Mutational analysis of a minibinder against a bacterial organic solvent tolerance-like protein

Target, an organic solvent tolerance-like N-terminal domain-containing protein (possibly one domain of it): MEARKKENLVIFRGDVVAQQKDYTLYSRELHVYYADGQEIKEMIATGDVRIVQSDKVATGEKAVYTKVNRAVVLTGNPQVEQDCDVVKGEKIIIYLDEDKSVVEGSGDNRVTVIMHPKDEKTKAKCR

Starting minibinder, 64 residues: GNNYSPYGAKAYIYFDEERDDYVAILERPDGTKEEVPARRLPDGTIIVEIFAPPVEVYIERYLQ

In silico complex, binder last:
Amino acid sequence: MEARKKENLVIFRGDVVAQQKDYTLYSRELHVYYADGQEIKEMIATGDVRIVQSDKVATGEKAVYTKVNRAVVLTGNPQVEQDCDVVKGEKIIIYLDEDKSVVEGSGDNRVTVIMHPKDEKTKAKCR
Amino acid sequence: GNNYSPYGAKAYIYFDEERDDYVAILERPDGTKEEVPARRLPDGTIIVEIFAPPVEVYIERYLQ
């Protein structure tokens, strides 16, 4: 039981809040893997994960950030919500440098977009 | 390879004034385009389901 001691690992538990750029991540647990130069190599967040950027909120069960890809991969019933519109899939990839998201479905799970008409007064009651 | 590459499909969802309704267009990586059905629920909610490889979704009201 010694494998993780060699990976420069820090574990946060409880009400985790982590920020990078204009993104804020909330989760129950966060595992941060460092390279030898104190540089973050990978982060794994689990438990009611929420990633907030301005008026966009992404949610799921697990999020994995890697420095190599500069991207967060969100899984576990992932969705992105903006102003009451929702996009759901099996996997959502958030590219931090390009400020864009790509949604992936599968044979059993389509990419689903749920939205409201542009000027409908019930827009604020979309929950 | 890059399984989550930007080479996936793109879905554009916008309001068509001539139809007075929302339209969803799927552009596949080979450049072909097709209209994807949009379902309108009684409360005005619009649902679009895309059975395609990875897709980047563009909703007109956020393209600024």

The site lies mainly on target strands. Binder I46, V48 and I50 pair through backbone hydrogen bonds with target M115, V113 and V111, and binder V55 pairs with target V103. All structures and binding effects here are computational predictions, with no experimental measurement behind them. Each variant is built on and compared with the template, the best design so far. Mutations always refer to the binder.

The first variant combines I13L and I59L, at binder strand positions that touch target V113 and M115, and D85 and M115, respectively. Predicted affinity is much lower, and no reliable complex emerges. Leucine is just as hydrophobic, so side-chain shape may matter at one or both positions.

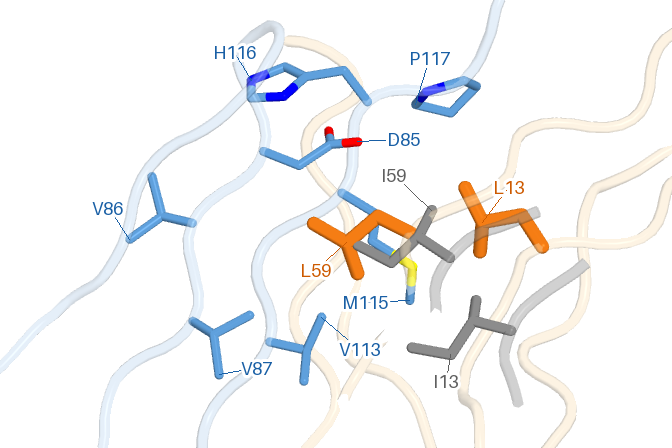
I13L and I59L near target D85, V113 and M115, with old side chains gray, new ones orange and target residues blue. Here and below, any dashes link polar atoms that lie close in one sampled model; the description keeps to bonds found in a majority of the models.

Y62F alters a loop tyrosine that lies against target Q82, D83 and D85, hydrogen bonding to D85 and the Q82 backbone. Computed binding goes down, and placement becomes uncertain. Phenylalanine lacks the hydroxyl that probably suits this polar patch.

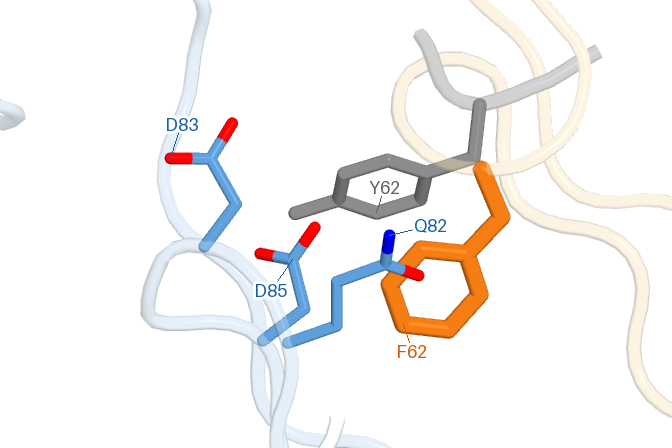
Y62F with target Q82, D83 and D85.

G44V and I46E share a binder strand, where G44 grazes target M115 and P117 while I46 pairs with and rests against M115. The result is a large predicted loss, without a dependable pose. A charge beside methionine could be responsible, as could added bulk at the glycine.

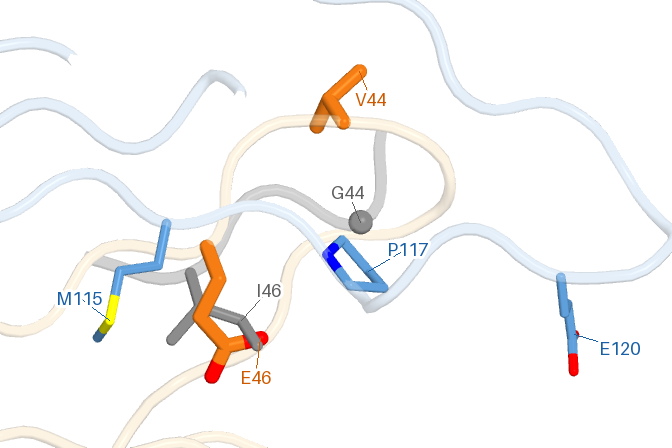
G44V and I46E near target M115 and P117.

E49W replaces a strand glutamate that contacts target R110 and forms a salt bridge with it. The variant ranks worse and cannot be docked with confidence. Tryptophan cannot form that ion pair and may be too bulky here.

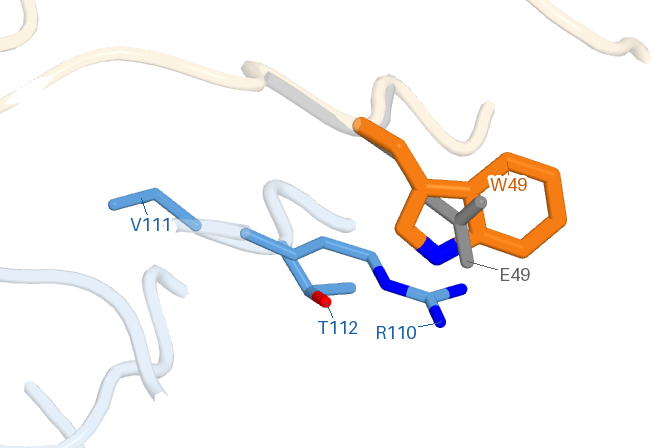
E49W with target R110, V111 and T112.

I13V and F51L shrink strand side chains that meet target V113 and M115, and R110, respectively. Computed binding falls sharply, and the pose is unresolved. Either smaller residue might leave its partners poorly covered.

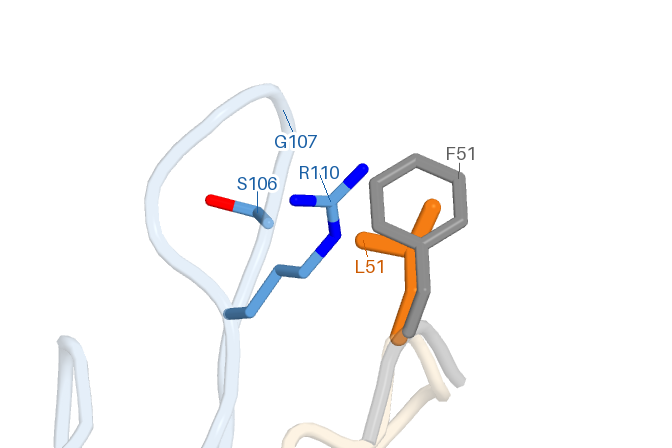
F51L near target S106, G107 and R110.

R40I and G44F change peripheral strand positions: both old residues brush target P117, and G44 also M115. Predicted affinity is far lower, with no trustworthy binding mode. Such faint contacts explain little, though the binder's own fold may be disturbed.

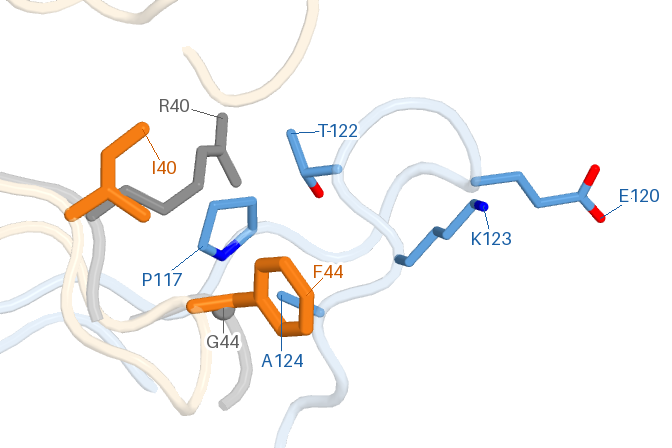
R40I and G44F near target P117, E120 and K123.

F51Y and P54R affect strand residues lying against target R110 and E104, respectively. The pair brings a large predicted gain and becomes the template. Y51 stays on R110, while R54 touches target V102 and forms a salt bridge with E104. Binder A52 and P53 gain backbone hydrogen bonds to target N109 and G105, although binder E49 loses its salt bridge and Y62 its packing against target D85. Charge complementarity and longer backbone pairing plausibly help, but neither mutation is tested alone.

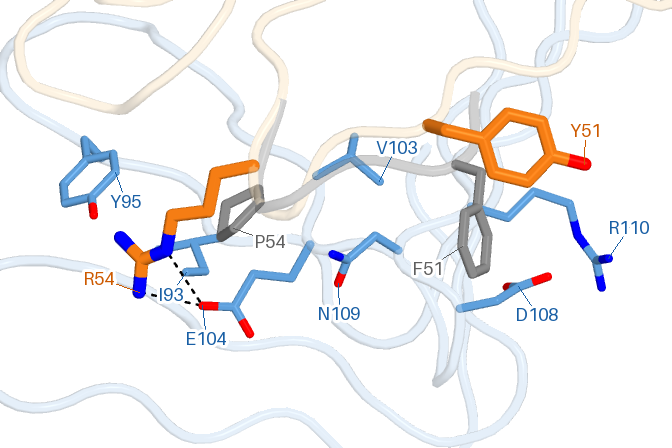
F51Y and P54R with target E104, N109 and R110.

Next come I46R and P53Y. I46 pairs with target M115, and the loop residue P53 bonds to the G105 backbone and touches N109. This variant ranks much worse and has no settled pose. The cause could be a charge beside M115 or the loss of a proline that shapes the turn.

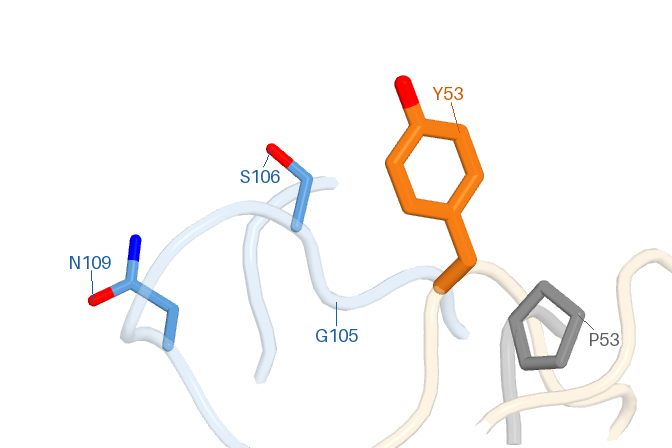
P53Y near target G105, S106 and N109.

V48P falls in the middle of the paired strand, where valine hydrogen bonds to the backbone of target V113. Predicted affinity is lower. P48 touches V113 but loses the bond, as expected for a residue without an amide hydrogen. New contacts from binder I50 to target V111 and V113, and a hydrogen bond from Y51 to R110, apparently do not compensate.

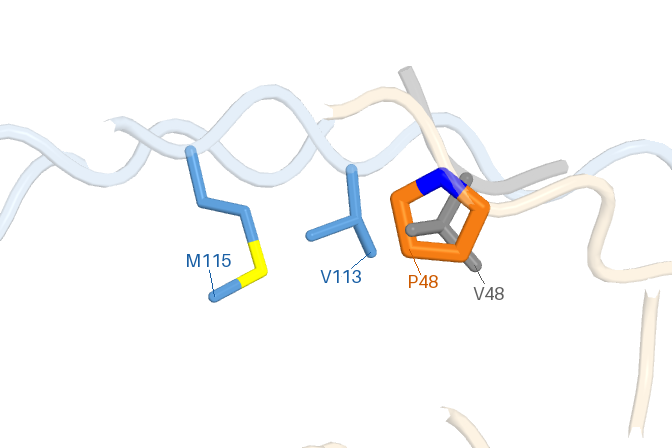
V48P with target V113 and M115.

A52G and R61D alter a strand alanine paired with target N109 and a loop arginine that touches D83 and forms a salt bridge with D85. Computed binding drops steeply, leaving the complex ill-defined. Aspartate would likely repel this acidic patch, and glycine may loosen the strand.

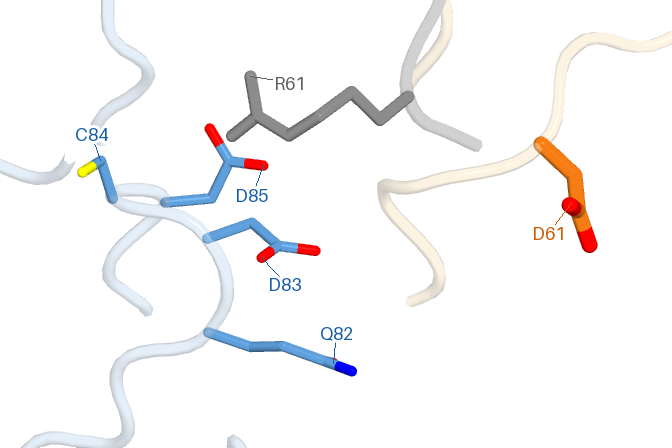
R61D near target D83 and D85, with the variant overlaid on the template's pose.

I50Y enlarges the strand residue whose backbone pairs with target V111. A large predicted loss follows. Y50 keeps that bond and reaches V113, while binder T45 and I46 gain contacts with target H116 and P117. These contacts do not explain the loss; the ring may simply fit poorly among the valines.

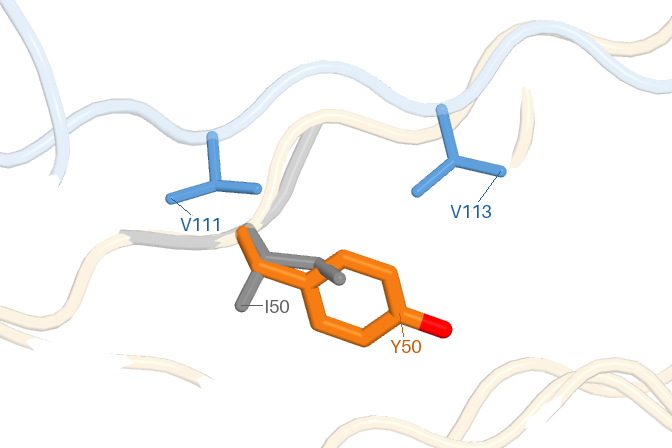
I50Y with target V111 and V113.

E56P removes a strand glutamate that rests against target K100 and now forms a salt bridge with it. The variant ranks far worse, and its position on the target is unclear. Proline eliminates the charge and may also distort the strand.

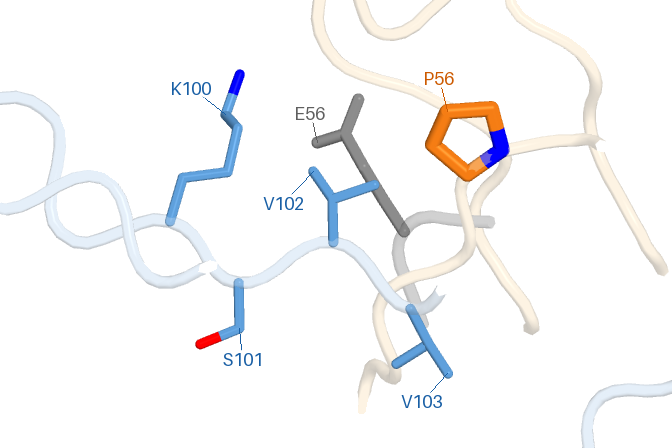
E56P near target K100 and V102, with the variant overlaid on the template's pose.

Y62W revisits the loop tyrosine, which has no persistent target contact in the current template. Computed binding goes down. W62 touches target K56, V80, Q82, D85 and V87, hydrogen bonding to D85 and the Q82 backbone, but binder I59 loses contact with D85. The larger ring may gain its contacts at that neighbor's expense.

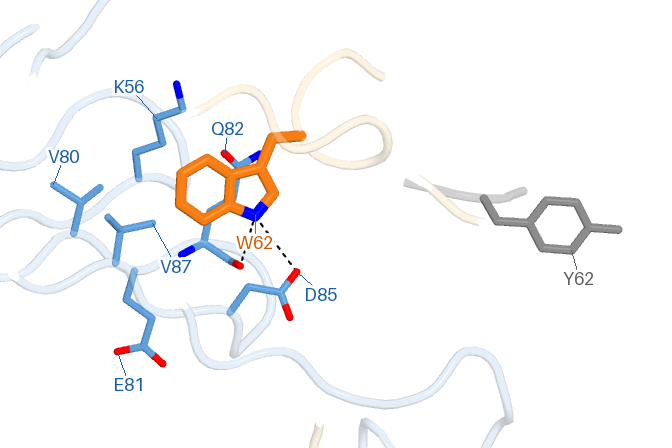
Y62W with target Q82, D85 and V87, with the template overlaid on the new pose.

E49Q neutralizes a glutamate that by now only skims target R110, V111 and T112. Predicted affinity is higher, and the mutation joins the template. Q49 lies against T112 and hydrogen bonds to it, and binder R61 gains a bond to the backbone of target C84. With the salt bridge already gone, a similarly sized amide seems a better partner for threonine.

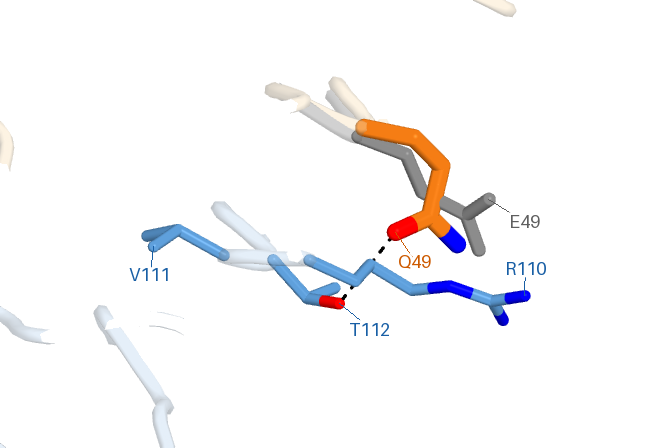
E49Q with target R110, V111 and T112.

I46V is combined with I50Y, at positions paired with target M115 and V111; I46 also leans on M115. Computed binding is much weaker. Both backbone bonds survive and Y50 again reaches V113, but V46 loses the side-chain contact, and binder R61 loses its bonds to target C84 and H116. Because I50Y alone was already costly on the previous template, the effect of I46V remains unclear.

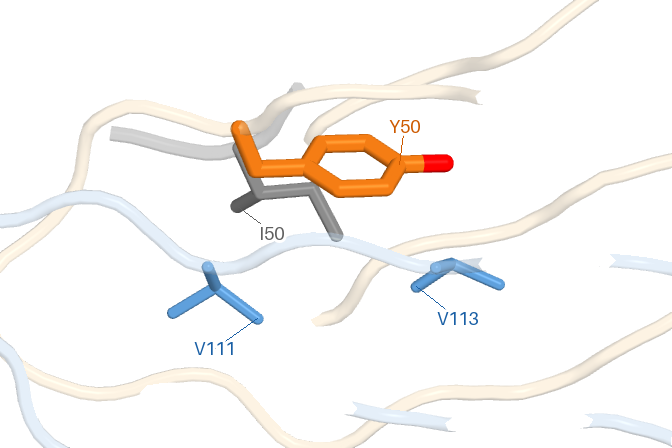
I50Y beside target V111 and V113.

P6L changes a loop proline with no lasting target contact. It produces a large predicted loss. L6 makes no steady contact either, but neighboring Y7 loses its contacts with target Y95 and K100 and its hydrogen bond to E98, despite new contacts from binder E56 and Y62. The rigid proline probably holds Y7 in place.

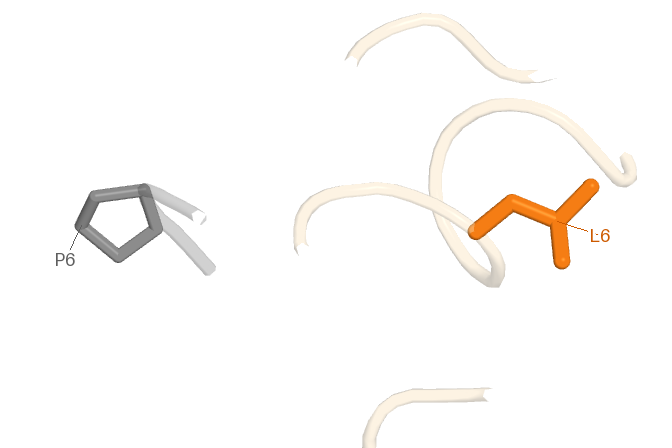
P6L, with the template overlaid on the new pose and no target residue near enough to draw.

P53E and R61D alter two loops. P53 engages target G105 and N109, while R61 bonds to the C84 and H116 backbones, touches M115 and forms the D85 salt bridge. Predicted affinity falls heavily, and no convincing complex forms. Repulsion from D85 fits both R61D variants, though neither isolates it.

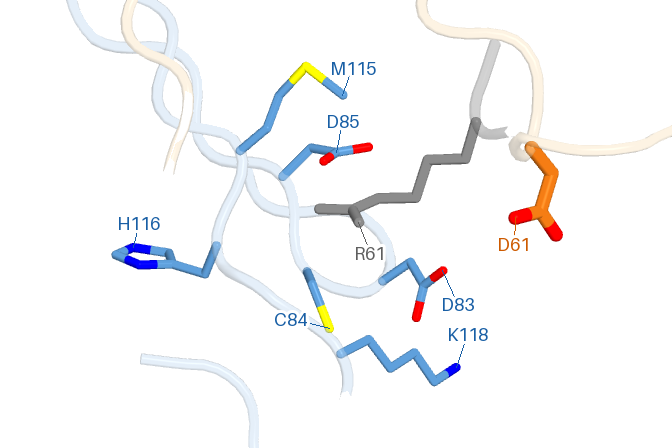
R61D near target C84, D85 and H116, with the variant overlaid on the template's pose.

I13R and Y22F change strand residues that contact target V113 and M115, respectively. The combination ranks much worse, with an indeterminate pose. Arginine likely suits this nonpolar surface poorly, but the missing hydroxyl may also contribute.

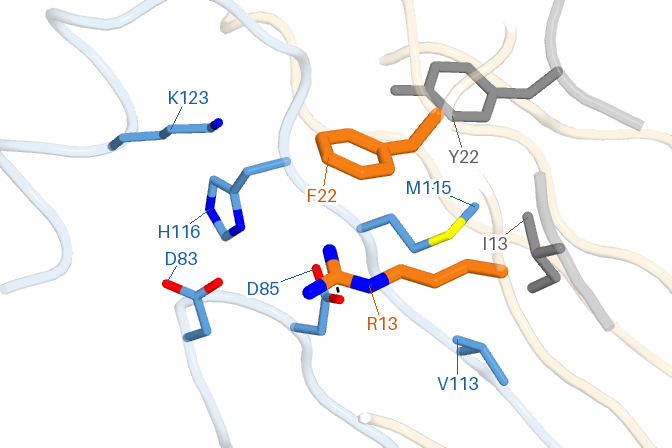
I13R and Y22F near target V113 and M115.

E56N substitutes a shorter, neutral side chain for the glutamate bridging to target K100. Computed binding goes down substantially, and the binder is not reliably placed. Since both asparagine and proline are costly, the ion pair probably matters.

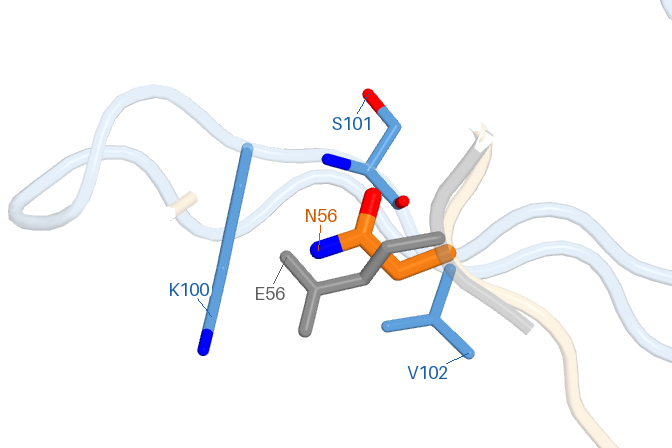
E56N near target K100, S101 and V102.

The best design carries E49Q, F51Y and P54R, ranks far better than the start and has a confidently predicted interface: GNNYSPYGAKAYIYFDEERDDYVAILERPDGTKEEVPARRLPDGTIIVQIYAPRVEVYIERYLQ

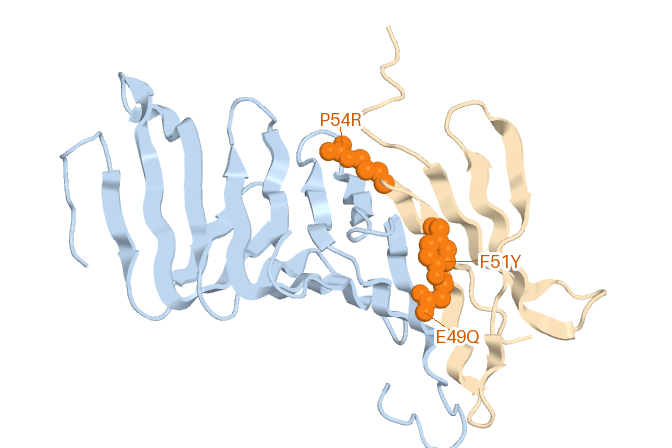
The final complex, with the target pale blue, the binder pale orange and the E49Q, F51Y and P54R side chains as orange spheres.

Overall, the predictions favor backbone pairing from binder I46, V48, I50 and A52 to target M115, V113, V111 and N109, continued by P53 and V55 to G105 and V103. Nonpolar binder side chains, including I13, I46, V55, V57 and I59, cover the target's valines and M115. Around them, the favored charges are complementary: binder R54 against target E104, E56 against K100 and R61 against D85. A neutral amide at binder position 49 suits target T112, Y51 lies on R110, and P6 appears to position Y7 against target Y95.

The predictions disfavor proline at binder positions 48 and 56, tyrosine at 50, tryptophan at 49 and either alternative ring at 62. Charges at 13 and 46, aspartate at 61 and replacements of P53 also look unfavorable, although that evidence comes only from double mutants.